# Mutations in a minibinder against the Mesorhizobium protein Mll5668

The target is the Mll5668 protein of Mesorhizobium, or possibly one domain of it: MASYLRQRLAEIQADLALRRPAKRLTFREQVAIATRFLTALGNAKRLLATVHLIDGERTVSDLADLLDLSHSAMCQHLTLLVEQGIVECRAEGTWRYYSCKSEDAKAVIWLLDGLAENNMLPGPPSGPRRP

The starting design is a minibinder of 79 residues: GVERLLDIAEEGWNELERIAAAGDVERFERVARRPIRRVYREMRRQGGTREASMAYLIYAFLVVFLGLPLRRDVARRAS

In silico complex, binder last:
């Protein structure tokens, strides 16, 4: 399964292989795409939900119980994750099952681990640095 | 704020793309350290606000994405 980032690279390489003018996103456009993705995962409950959904399909009720959230709060988080393409929804009868098959979610975890190893995590705010 | 971080991050981004396209893994990793550290320092100068920290993480993510194929090629050859 190709990750979001690998899929983007493959598109650029395919354009070059066809010897056509490269459809190239500017740096700011790339920032915008990454921002939407990382913002969706920048909430502790949404990140934890995504981790559970990588392990298997779950209903809203299952996730709400796992994360100690109301059903409506969990629905709101899942709607945002689906809108951003991080999580998929499959209907079976009257039940909706959610899952995450995203290599991009794994890439985020790998990034965070790598930054931690290099002492480059942002860390908590240290207070005003300017007088 | 965030615009300052993105200005710093954008400086040199095209050079990183050229180095990645040339396949020079050692140069990519060496050259990428300075802009990452520069953006990190600016994020800290701003007090590590949520917005500044997010901008820094977005930039780090993009650099990792740009360098992923190069790192796999080096690891494959080394094994």
């Amino acid at each position: 399964m190709a990750s979001y980032l690998r899929q983007r690279l493959a598109e650029i390489q395919a354009d070059l292989a066809l010897r056509r003018p490269a459809k190239r996103l500017t740096f700011r456009e790339q920032v915008a795409i990454a921002t939407r993705f990382l913002t969706a995962l920048g909430n502790a409950k949404r990140l934890l939900a995504t981790v559970h959904l990588i392990d298997g399909e779950r209903t809203v009720s299952d996730l709400a119980d796992l994360l100690d959230l109301s059903h409506s709060a969990m629905c709101q988080h899942l709607t945002l994750l689906v809108e951003q393409g991080i999580v998929e929804c499959r209907a079976e009868g009257t039940w909706r099952y959610y899952s995450c098959k995203s290599e991009d979610a794994k890439a985020v975890i790998w990034l965070l681990d790598g930054l931690a190893e290099n002492n480059m995590l942002p860390g908590p705010p240290s207070g005003p640095r300017r007088p | 704020g965030v615009e300052r971080l993105l200005d710093i991050a954008e400086e040199g981004w095209n050079e990183l793309e050229r180095i990645a396209a040339a396949g020079d893994v050692e140069r990519f990793e060496r050259v990428a350290r300075r802009p990452i550290r520069r953006v990190y320092r600016e994020m800290r100068r701003q007090g590590g606000t949520r917005e500044a920290s997010m901008a820094y993480l977005i930039y780090a993510f993009l650099v990792v994405f740009l360098g992923l194929p190069l790192r796999r090629d080096v690891a494959r050859r080394a094994s």

All structures and binding outcomes described here are computed predictions, not measurements from an assay.

(1) With D7M and E10P in its first helix, the binder is expected to bind less tightly than the starting design, which is the reference until a candidate surpasses it. Neither can be placed reliably on the target, so contacts offer no explanation. Two negative charges are lost and proline tends to break helices, but the effects of the mutations cannot be separated.

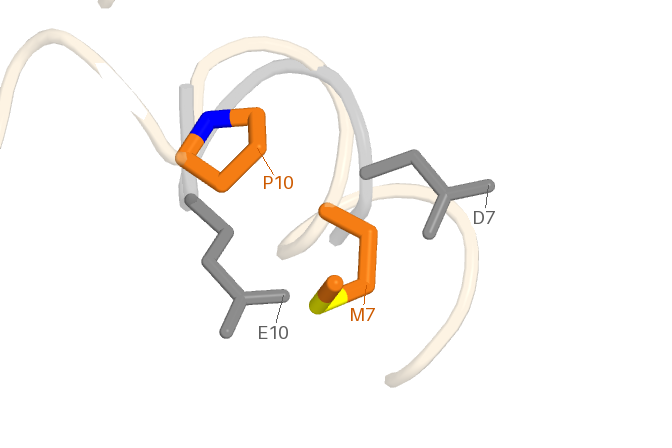
E10P and D7M, with the old binder laid onto the new pose, old side chains gray and new ones orange; target residues, otherwise blue, are too distant to be drawn. The close-ups each come from a single predicted structure, whose polar contacts are dashed; only those that persist from model to model count as bonds in the text.

(2) Once F61L is made in helix 3, the binder is predicted to grip the target about as tightly as the reference does. Leucine keeps the position hydrophobic without the aromatic ring. The binding mode remains uncertain, and the mutation is not kept.

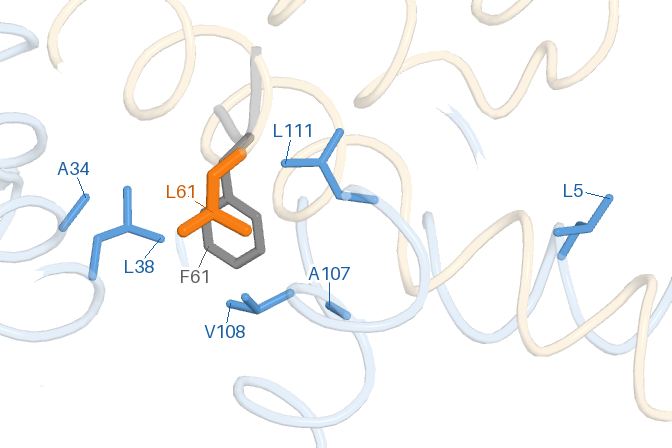
F61L, with target residues including A34, L38, V108 and L111.

(3) Under E10R in helix 1 and S53F in helix 3, predicted affinity goes down, and the reference stands. One mutation reverses a charge and the other replaces a small polar side chain with a bulky ring. Without a dependable complex, neither can be singled out as the cause.

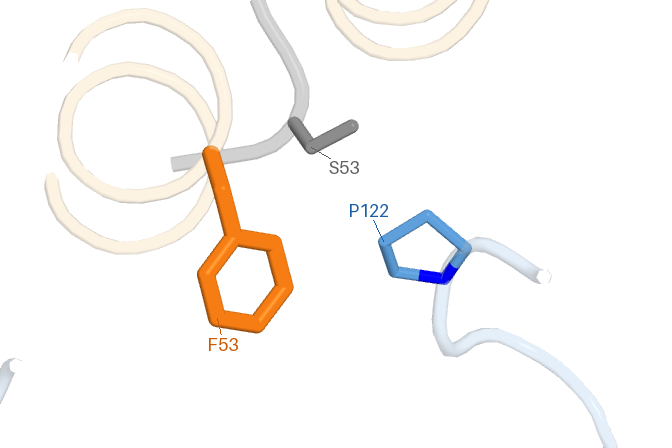
S53F, with target residue P122.

(4) The Y40D candidate, altered in helix 2, is impaired in computed binding and is set aside. Aspartate lacks the packing surface of tyrosine and is less suited to a helix. Either could matter, although no trustworthy contacts are available to decide.

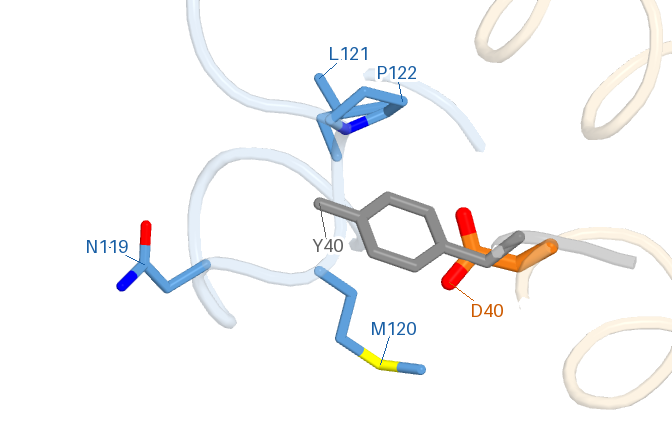
Y40D, with target residues N119, M120, L121 and P122.

(5) With L62F in place in helix 3, modelled binding falls, so leucine stays. Both side chains are hydrophobic, which suggests that size or shape matters here, but the binder's placement is too uncertain to reveal a clash.

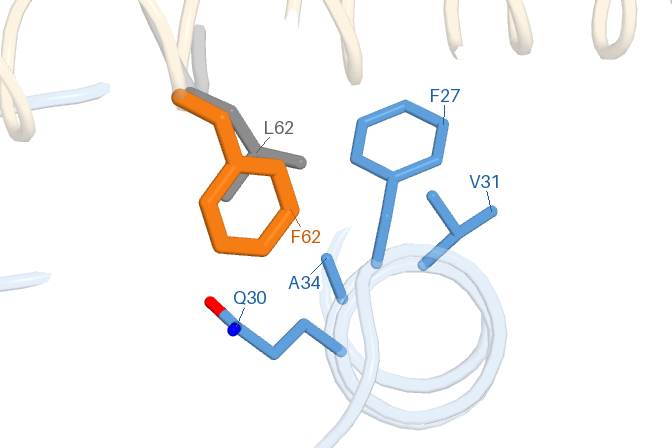
L62F, with target residues F27, Q30, V31 and A34.

(6) The predicted affinity conferred by A9M in helix 1 roughly equals that of the reference, which is retained. The longer, flexible side chain brings no evident benefit or cost, and the interface remains unresolved.

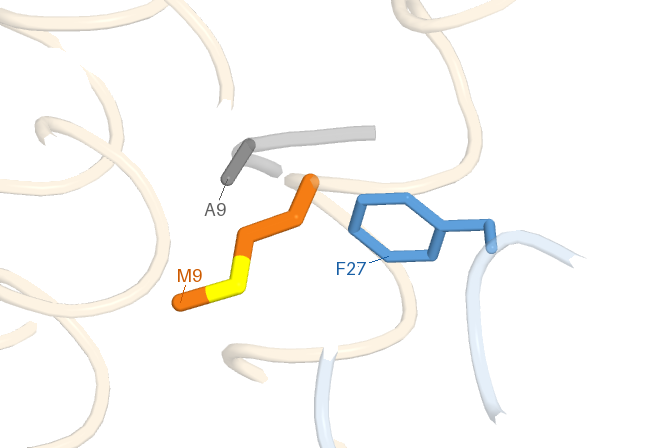
A9M, with target residue F27.

(7) With Q46S in helix 2, the binder is expected to bind about as tightly as the reference. One neutral polar side chain replaces another, and neither version has contacts that can be trusted. Glutamine is kept.

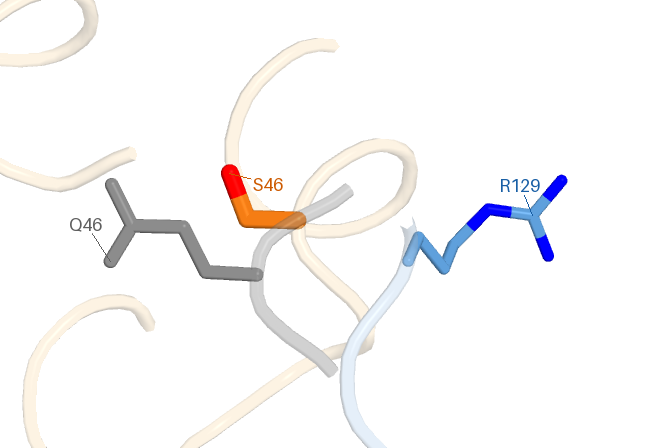
Q46S, with target residue R129.

(8) Once S53L is made in helix 3, the binder is predicted to hold the target more loosely than the reference does, so serine remains. As in the candidate containing S53F, a larger hydrophobic residue accompanies a loss, this time with no second mutation. The position may have little room, though no reliable structure confirms this.

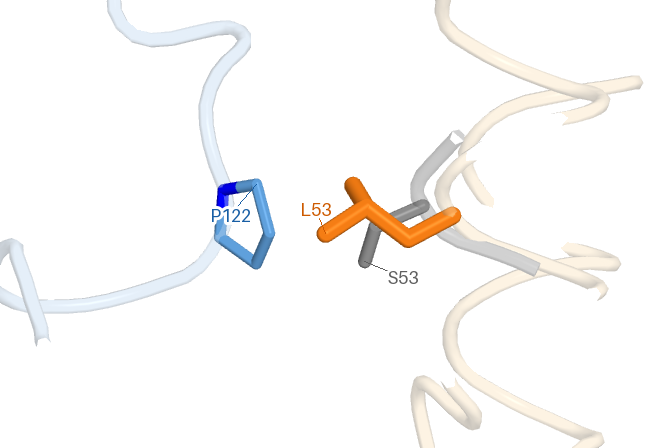
S53L, with target residue P122.

(9) Under L62T in helix 3, computed affinity goes down, and the reference is unchanged. Threonine is smaller, more polar and less favorable in a helix than leucine. The contacts are again unknown, but since phenylalanine also fares worse, the position seems to prefer a medium-sized aliphatic side chain.

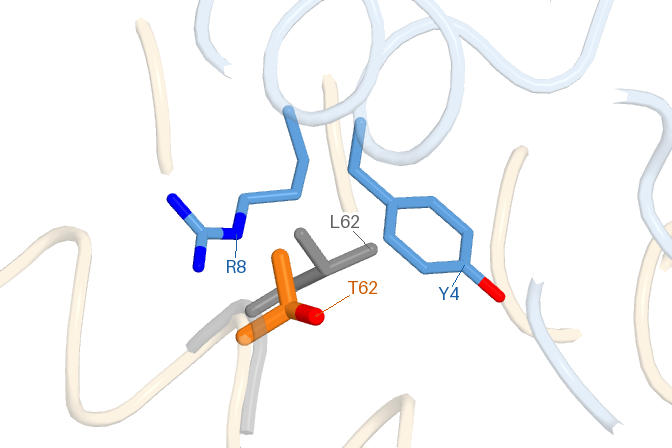
L62T, with the old binder laid onto the new pose and target residues Y4 and R8 drawn.

(10) The candidate carrying F61M and P69R, both in helix 3, is impaired in predicted binding and is dropped. It trades an aromatic ring for a flexible chain and a rigid proline for a positive charge. The complex is too poorly defined to show which matters.

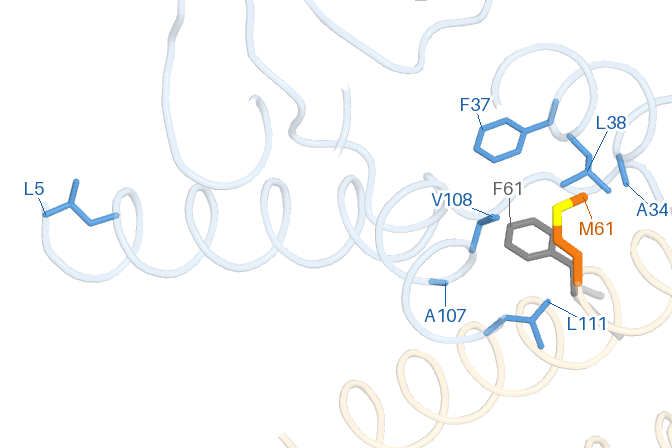
F61M, with target residues including A34, F37, L38 and V108.

(11) With F65L in place in helix 3, modelled binding rises sharply, and this candidate becomes the reference. The binder now takes up a well-defined position, in which L65 only grazes target residues D104 and A107. Such light contact does not explain so large a gain. A plausible inference is that the phenylalanine ring was too bulky to let the binder settle against this target helix.

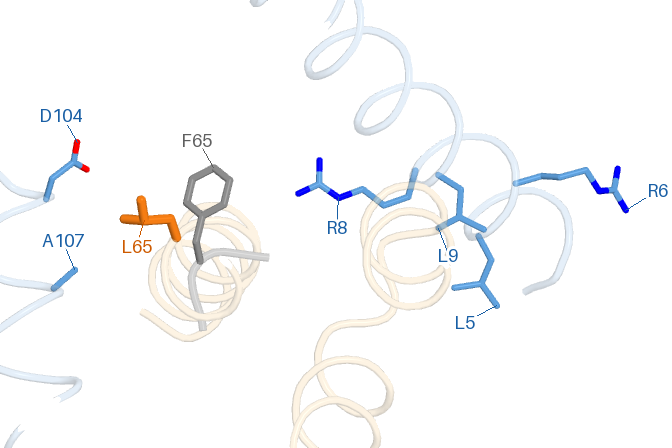
F65L, with target residues L5, R6, R8, L9, D104 and A107.

(12) The affinity computed for R45Y in helix 2 about equals that of the new reference. Neither arginine nor tyrosine makes lasting contact with the target, which probably explains why exchanging a charge for an aromatic ring matters so little. The mutation is not carried forward.

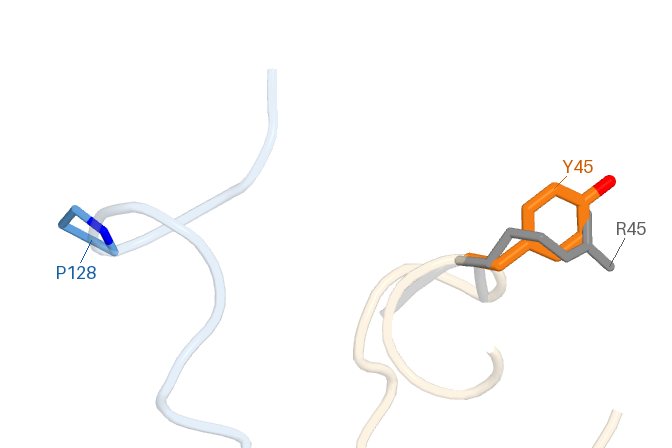
R45Y, with target residue P128.

(13) With E10W in helix 1 and V64A in helix 3, the binder is expected to bind far less tightly. In the reference, binder E10 lies against target F27 and forms a salt bridge with target R28, while binder V64 rests on target W110 and L111. Tryptophan cannot supply the charge pairing, and alanine offers less hydrophobic surface than valine. Either loss, or both, may be why the binder no longer has a clear position on the target. Neither mutation is kept.

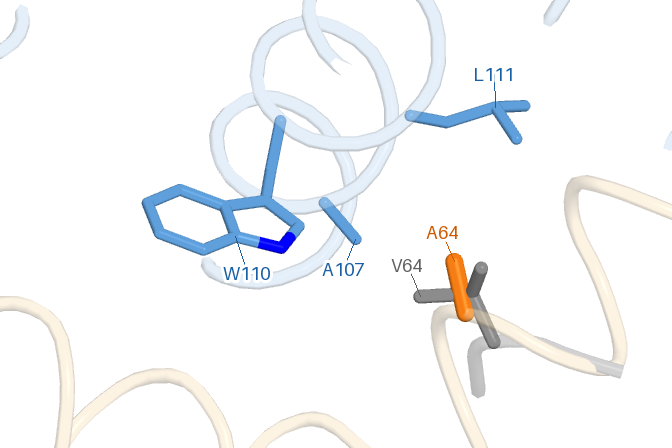
V64A, with target residues A107, W110 and L111.

(14) Once L68R is made in helix 3, the binder is predicted to grip the target more tightly than the reference does. Leucine only brushes target A107, whereas arginine forms a hydrogen bond to the backbone of target E103 and a salt bridge with target D104. A long, positive side chain suits this acidic patch, apparently enough to outweigh the lost packing of binder R71 against target W110. The reference now carries F65L and L68R.

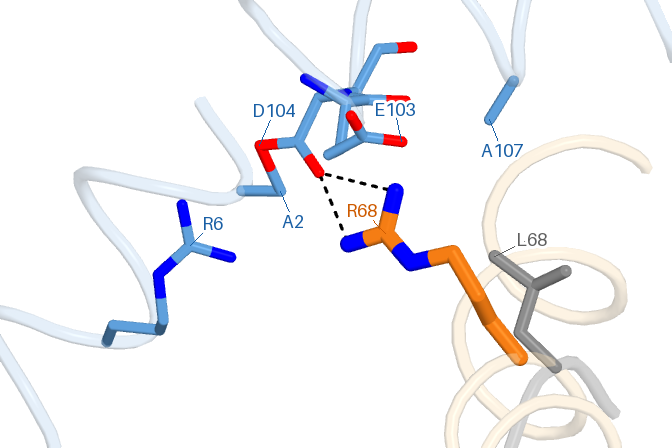
L68R, with target residues A2, R6, E103, D104 and A107.

(15) Under I58A and L65R, both in helix 3, predicted affinity goes up greatly. Binder I58 lies against target V31, T35 and L38, while the smaller A58 meets target A34. Where L65 made only glancing contact, R65 presses against target D104 and forms a salt bridge with it. Elsewhere, binder M54 gains contact with target T35, and binder F61 gains target D104 while losing target L38. Alanine may let the helix seat more closely while arginine complements the acidic patch, but neither mutation is tested alone. Both enter the reference.

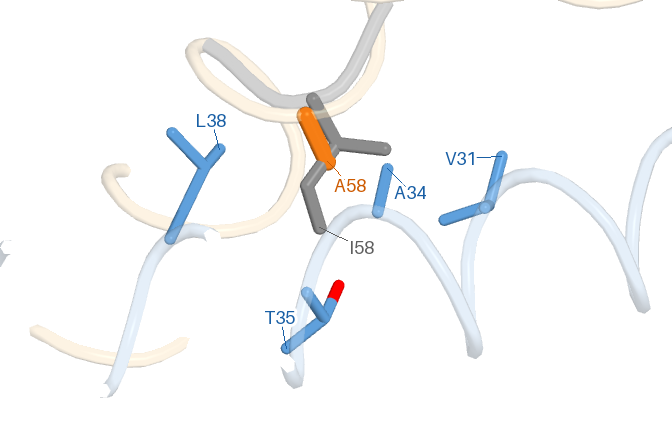
I58A, with target residues V31, A34, T35 and L38.

(16) The candidate with E10R in helix 1 and A60L in helix 3 is impaired in modelled binding and is not adopted. Binder R10 still touches target F27, but the salt bridge with target R28 gives way to two positive charges close together. Binder L60 keeps alanine's contact with target L111 and also reaches L115. Binder S53 gains a hydrogen bond to the backbone of target G123, while binder R37, Y56 and V64 lose their packing against target M120, L115 and L111, respectively. Charge repulsion would fit the loss in the earlier candidate containing E10R, but that mutation is never isolated, and crowding by leucine may contribute.

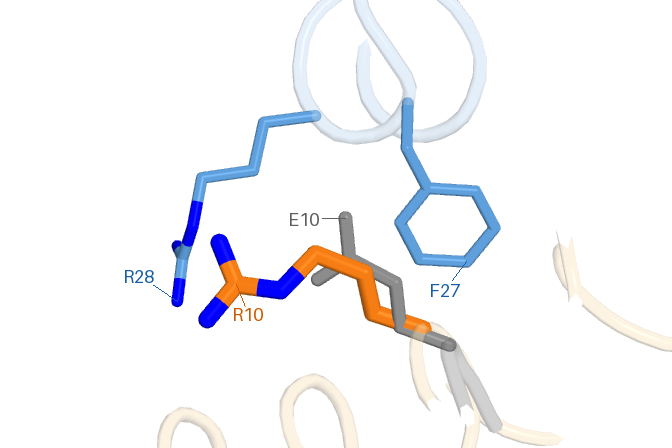
E10R, with target residues F27 and R28.

The best design overall is candidate 15, which differs from the start by I58A, F65R and L68R and is predicted to bind far more tightly: GVERLLDIAEEGWNELERIAAAGDVERFERVARRPIRRVYREMRRQGGTREASMAYLAYAFLVVRLGRPLRRDVARRAS

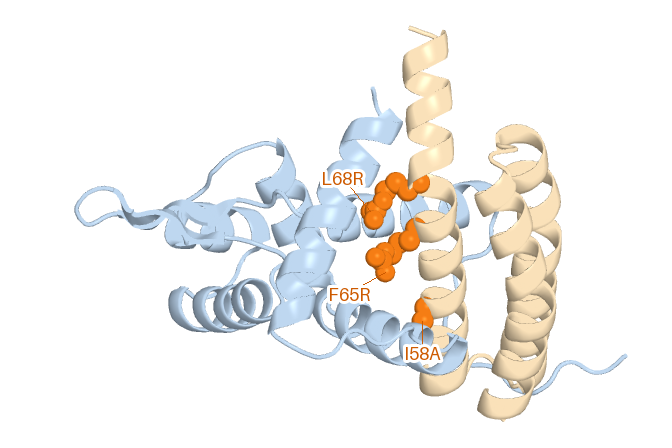
The whole final complex, with the target pale blue, the binder pale orange and the side chains that differ from the start shown as orange spheres.

The predictions favor a binder whose third helix lays a hydrophobic face across the target's helices. In the confidently modelled final complex, binder F61 contacts target A34, F37, D104 and V108, and binder L62 contacts target Q30, V31 and A34. Binder M54 covers target T35 and L38, while binder A60, V64 and R71 together cover target W110 and L111. Leucine is preferred to phenylalanine or threonine at position 62, at least in the starting design. Alanine is favored at 58 when paired with arginine at 65.

Around this face, the predictions favor complementary charges. Arginines at binder positions 65 and 68 pair with target D104, and the acidic binder residues E3, D7 and E10 pair with target R28. Beside them, binder A9, W13 and Y59 gather around target F27. The target loop containing M120 and P122 is met by binder R37, Y40, M43, S53, Y56 and L57, with binder R44 and Y56 donating hydrogen bonds to its backbone. Here the comparisons support tyrosine at 40 and a small residue at 53.

The models disfavor phenylalanine at binder position 65, aspartate at 40 and bulky hydrophobic residues at 53. Less certainly, because these changes appear only alongside other mutations, they also argue against removing the negative charge at 10, enlarging A60 or shrinking V64.